Scientist: How can a small protein grip a surface that mixes acidic strands, a basic helix and hydrophobic patches? The target is a DUF3006 domain-containing protein from Carnobacterium.

Target sequence: MKMVLEEIEGDLARFIPDEGASFHVKKSLLPEKYQIGEVYEVTISEGQVSMIEPLKEETQERLAKMRQKRKKLLNKRKK

Starting minibinder: PSEEEIERALDKLLMIMLSKYENDEEILEKFLDFIDRAVGLEDEEIADVILEIEKAQSRREAIKLIRKLNRLVRKKEPNFDFSELIAEVLGQ

In silico complex, binder last:
Amino acid sequence: MKMVLEEIEGDLARFIPDEGASFHVKKSLLPEKYQIGEVYEVTISEGQVSMIEPLKEETQERLAKMRQKRKKLLNKRKK
Amino acid sequence: PSEEEIERALDKLLMIMLSKYENDEEILEKFLDFIDRAVGLEDEEIADVILEIEKAQSRREAIKLIRKLNRLVRKKEPNFDFSELIAEVLGQ
Repeated sequence: MKMVLEEIEGDLARFIPDEGASFHVKKSLLPEKYQIGEVYEVTISEGQVSMIEPLKEETQERLAKMRQKRKKLLNKRKK
Repeated sequence: PSEEEIERALDKLLMIMLSKYENDEEILEKFLDFIDRAVGLEDEEIADVILEIEKAQSRREAIKLIRKLNRLVRKKEPNFDFSELIAEVLGQ
């Protein structure tokens, strides 16, 4: 499942899926260089999180899309 | 603050707050216009708040900072009021 890392709260990390309820996992399952706001692939096996992997390409694609919209807005204002 | 630090803060803000509105171009444009206007005032308090957004550890913390930005913008330019937009984007 693709989820955005929303918050670190003590020993727990909270993820927000694109659809559905937020989800908590142990912070120890995160990669060493986690960042809030990045997209992760979260794999659940038998009701437990088995893997959390960063989706660097997905994160950059979403950022690039929003950056392009921001650039278009700035160009409108520079007229 | 440097333009690169501000851009990094804006990237984080976009991902935490606006990823749900990816397909709503009107809301995205209005929110980005608010942020760009806030930056364009070249105010030290506004710049400090923007840098605090980069350090935010939750959506709730980012929301608090965005409300502070709106207050500072309104103080400098009373004709620019983004309160309704911010309430819509922040889920309030």

Colleague: The structures and binding effects are all computed, so they may be mistaken. The starting binder has no reliable modelled position on the target.

Scientist: Take binder mutations leucine 18 to glycine, serine 19 to alanine and aspartate 36 to asparagine. Does this mutant retain less affinity than the start?

Colleague: No, it is predicted to hold more, and becomes the current lead. In the first helix, Gly18 grazes target Met66 and Ala19 rests on target Val4. In the second, Asn36 lies against target Arg70 and Leu74, hydrogen bonding to the arginine, including its backbone. Small residues may let the first helix approach, but the three effects are inseparable.

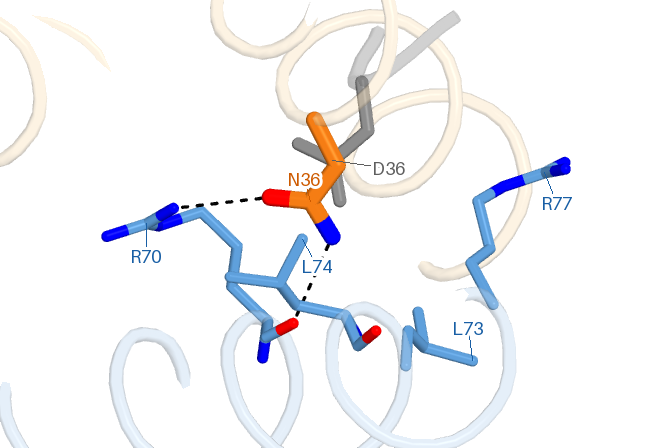
Aspartate 36 to asparagine near target Arg70 and Leu74, with the old side chain gray, the new orange and target residues blue. Each close-up shows one of several predicted models, with close polar atoms joined by dashes; the description keeps to bonds found in a majority of the models.

Scientist: Predict the consequence of leucine 10 to isoleucine with arginine 37 to leucine.

Colleague: Probably no change in engagement, so the lead stays. Ile10 touches target Arg70 more fully than leucine does. Leu37 removes a like-charge pairing with target Arg77 but loses most of that contact, perhaps an even trade.

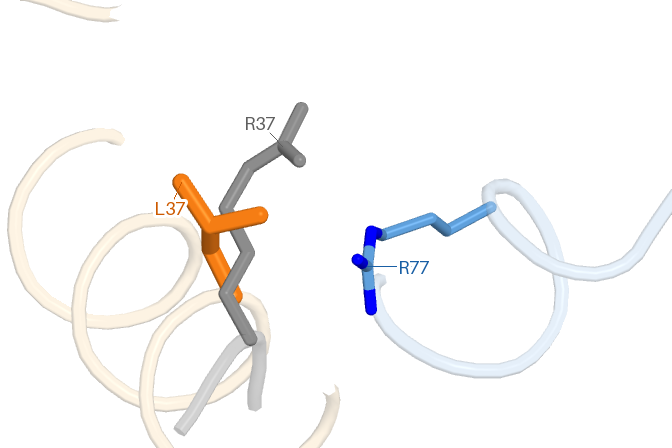
Arginine 37 to leucine beside target Arg77.

Scientist: With leucine 10 to lysine, methionine 15 to aspartate and glutamine 57 to serine, is binding tighter or looser?

Colleague: Far looser in the prediction, with no dependable placement. The lead's Met15 sits against target Gly37 and Leu63, where a carboxylate may be costly to bury. Lys10 could repel target Arg70, while the replaced loop residue, Gln57, only brushes target Ile36.

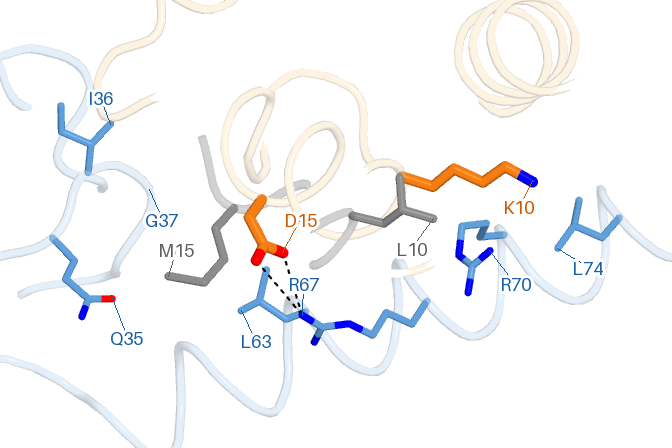
Methionine 15 to aspartate and leucine 10 to lysine, with target Gly37, Leu63 and Arg70.

Scientist: Is leucine 10 to lysine, aspartate 11 to glutamate and leucine 32 to proline an improvement?

Colleague: No, a large predicted step backward, without a settled arrangement. The lead's Asp11 forms a salt bridge with target Arg67, and its Leu32 nestles against target Lys69, Arg70 and Leu73. Proline may distort the second helix, though either other mutation could contribute.

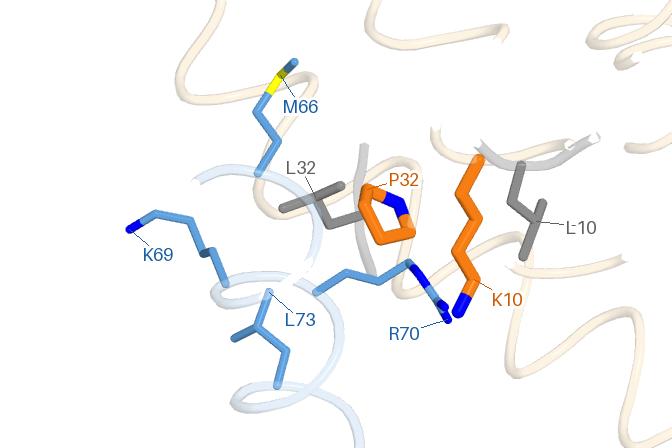
Leucine 32 to proline and leucine 10 to lysine, overlaid on the earlier pose near target Lys69, Arg70 and Leu73.

Scientist: Does leucine 13 to alanine, glutamine 57 to methionine and serine 58 to threonine leave less affinity?

Colleague: No, about the same is predicted, and we keep the lead. Position 13 has no lasting target contact either way. The loop still skims target Ile36, with Thr58 also grazing target Glu7. Binder Arg60 swaps its salt bridge with that glutamate for a backbone hydrogen bond.

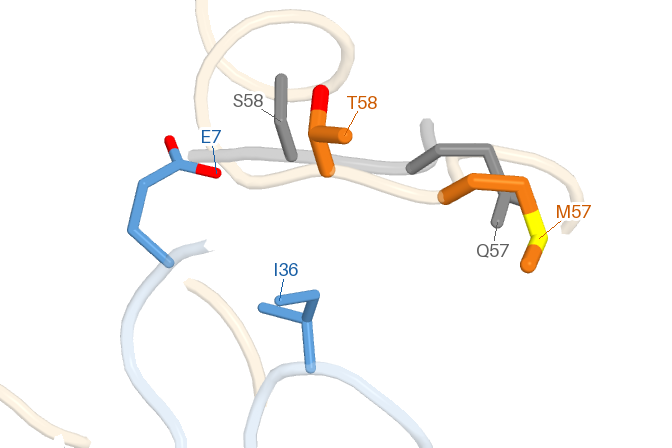
Serine 58 to threonine and glutamine 57 to methionine near target Glu7 and Ile36.

Scientist: What follows from glutamate 7 to valine, leucine 10 to valine and isoleucine 35 to glycine?

Colleague: Probably much weaker engagement, with no credible docking. All three original residues meet target Arg70, Glu7 through a salt bridge and the others lightly. Valine cannot replace that charge, and glycine may loosen the second helix.

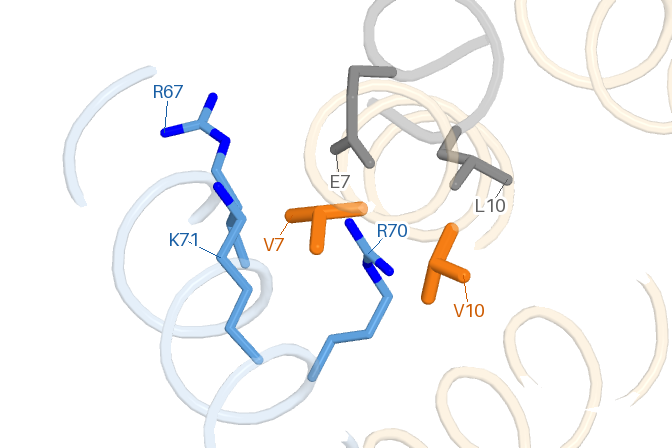
Glutamate 7 to valine and leucine 10 to valine, overlaid on the earlier pose near target Arg67 and Arg70.

Scientist: Tighter or looser with leucine 10 to aspartate, aspartate 11 to asparagine and leucine 28 to threonine?

Colleague: Much looser, the prediction says, and its position is uncertain. Asn11 lacks the charge that pairs with target Arg67, and Thr28 offers less hydrophobic surface than the leucine covering target Met66. Any attraction between Asp10 and target Arg70 apparently cannot compensate.

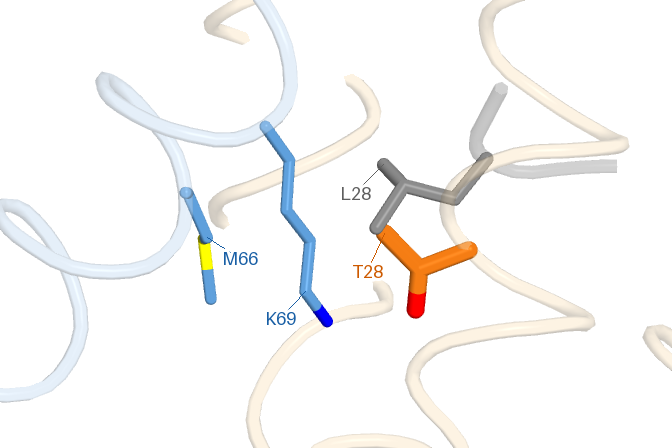
Leucine 28 to threonine beside target Met66 and Lys69.

Scientist: Is methionine 15 to alanine, glutamine 57 to methionine and serine 58 to threonine an improvement?

Colleague: Yes, a large predicted one, making this the current lead. Ala15 keeps methionine's contact with target Gly37 but leaves target Leu63. Met57 now lies on target Ile8 and Ile36, with a backbone-to-backbone hydrogen bond to Ile8, and Thr58 meets target Glu9. The same loop mutations give no gain alongside Ala13, so I infer that the smaller residue at 15 lets the binder settle and the loop engage.

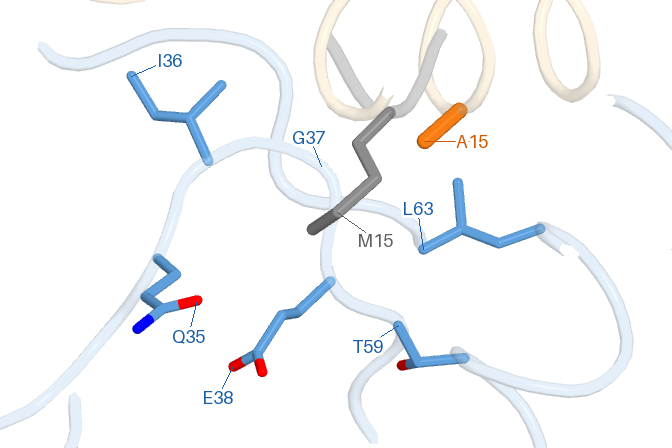
Methionine 15 to alanine near target Ile36, Gly37 and Leu63.

Scientist: Does isoleucine 63 to glycine with phenylalanine 82 to glutamate retain less affinity?

Colleague: No, it is expected to hold more, and takes over as lead. Neither position, in the fourth helix and a loop respectively, steadily touches the target before or after. Binder Arg59 gains contact with target Glu6 and a salt bridge with target Glu7, so the effect may be indirect.

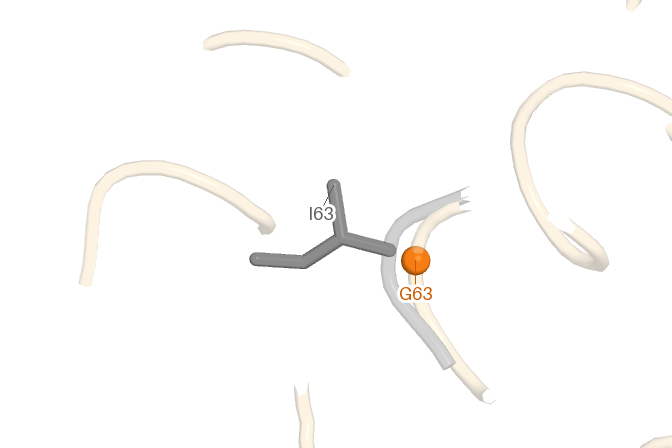
Isoleucine 63 to glycine, with no target residue close enough to draw.

Scientist: Predict the effect of leucine 10 to phenylalanine, isoleucine 16 to methionine and arginine 37 to leucine.

Colleague: Probably far weaker engagement, with no trustworthy placement. Phenylalanine might crowd target Arg70, and flexible methionine might fit less well than Ile16 against target Glu6. Leu37, near target Arg77, is less suspect, being tolerated in an earlier mutant.

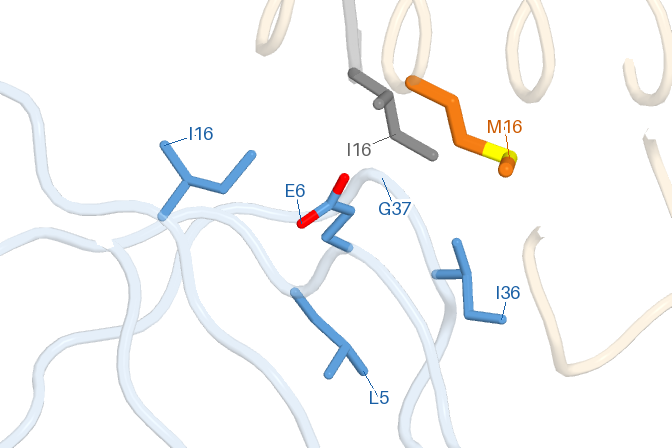
Isoleucine 16 to methionine near target Glu6, Ile16 and Ile36.

Scientist: Is binding tighter or looser with lysine 20 to isoleucine, glycine 63 to isoleucine and glutamate 82 to alanine?

Colleague: Looser, as modelled. Ile20 keeps lysine's contact with target Ile16 but loses its salt bridge with target Glu6. Positions 63 and 82 remain off the interface, yet binder Arg59 switches its salt bridge from target Glu7 to Glu6 and loses packing against both. Either loss could matter.

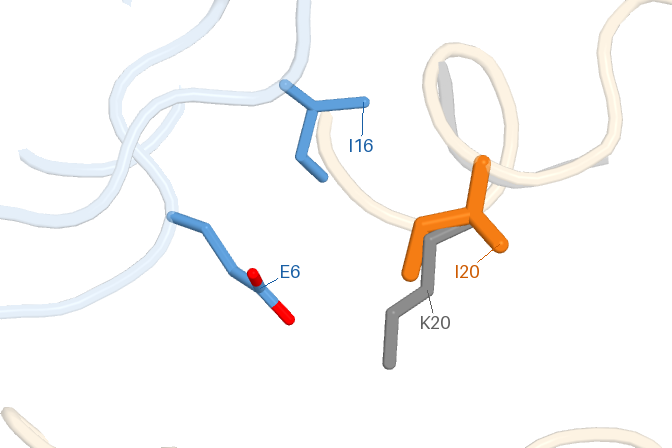
Lysine 20 to isoleucine beside target Glu6 and Ile16.

Scientist: Does aspartate 11 to glutamate with arginine 59 to glutamate improve on the lead?

Colleague: No, the prediction is a major setback. Glu11 preserves aspartate's contacts with target Leu63 and Arg67. Glu59 gains a salt bridge with target Arg14, but puts negative charge beside target Glu6 and Glu7, which arginine complements. That repulsion is the likelier cause.

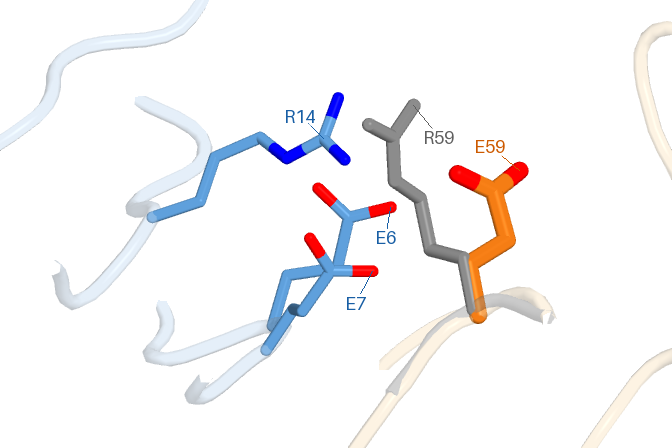
Arginine 59 to glutamate among target Glu6, Glu7 and Arg14.

Scientist: Is less affinity retained with lysine 20 to isoleucine and asparagine 36 to glutamate?

Colleague: Yes, far less is predicted. Ile20 again forfeits the salt bridge with target Glu6. Glu36 forms one with target Arg70 but loses asparagine's hydrogen bonds there. An amide can donate a hydrogen bond to a backbone carbonyl, which a carboxylate cannot.

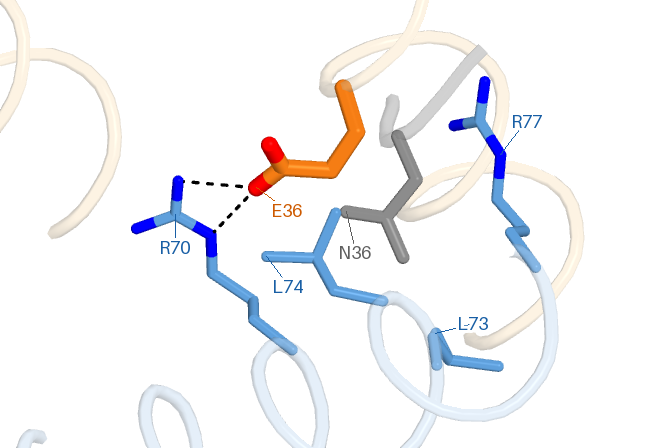
Asparagine 36 to glutamate near target Arg70 and Leu74.

Scientist: What should glutamate 29 to histidine with asparagine 36 to aspartate do?

Colleague: Probably weaken engagement. His29 rests on target Leu73 just as glutamate does. Asp36 pairs with target Arg70's charge, but gives up the backbone hydrogen bond and contact with target Leu74. That again suggests the neutral amide suits this spot better.

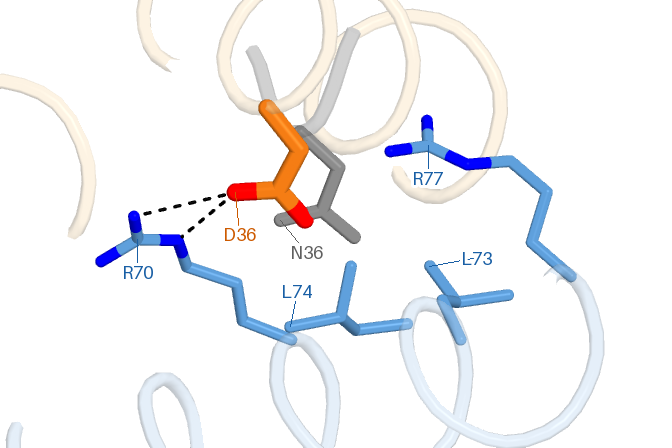
Asparagine 36 to aspartate near target Arg70 and Leu74.

Scientist: Tighter or looser with aspartate 11 to glutamate, isoleucine 16 to glutamate and glutamate 25 to tyrosine?

Colleague: Far looser by prediction, with no clear binding arrangement. Glu16 would place acid beside target Glu6, and Tyr25 cannot keep the salt bridge with target Lys69. Glu11 can still reach target Arg67 in another mutant, though every mutant carrying it fares badly.

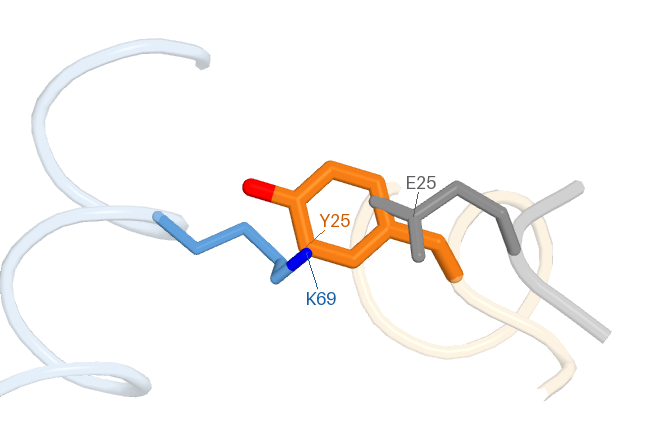
Glutamate 25 to tyrosine, overlaid on the earlier pose beside target Lys69.

Scientist: Is asparagine 36 to tryptophan with methionine 57 to glutamine an improvement?

Colleague: No, a long step backward in predicted binding. Trp36 touches target Arg70 but loses the hydrogen bonds and target Leu74. Gln57 keeps the backbone bond to target Ile8 and contact with target Ile36, yet no longer packs against Ile8, perhaps because it is more polar.

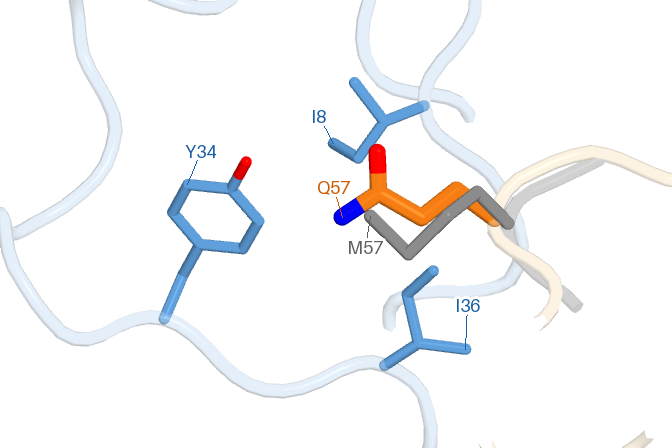
Methionine 57 to glutamine near target Ile8, Tyr34 and Ile36.

Scientist: Which design comes out best?

Colleague: The one carrying Ala15, Gly18, Ala19, Asn36, Met57, Thr58, Gly63 and Glu82. It is predicted to bind far better than the start, through a confidently modelled interface.

Final sequence: PSEEEIERALDKLLAIMGAKYENDEEILEKFLDFINRAVGLEDEEIADVILEIEKAMTRREAGKLIRKLNRLVRKKEPNFDESELIAEVLGQ

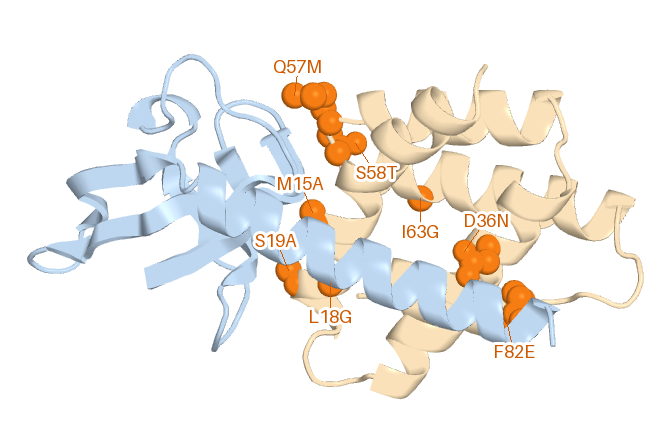
The final complex, with the target pale blue, the binder pale orange and mutated side chains as orange spheres.

Scientist: So what does this target want from a binder?

Colleague: Along its basic helix, the predictions favor binder acids at 7, 11 and 25, facing target Arg70, Arg67 and Lys69. They also favor leucines at 28 and 32 over the patch around target Met66 and Leu73, and asparagine at 36 for hydrogen bonding. By the strands, they favor small residues at binder 15 and 19, isoleucine at 16, methionine at 57 against target Ile8, and positive charges at 20 and 59 for target Glu6 and Glu7.

They disfavor acids at binder 15, 16, 36 and 59, tryptophan at 36, proline at 32, and straying from leucine or isoleucine at 10. Because every mutant combines mutations, each individual preference remains an inference.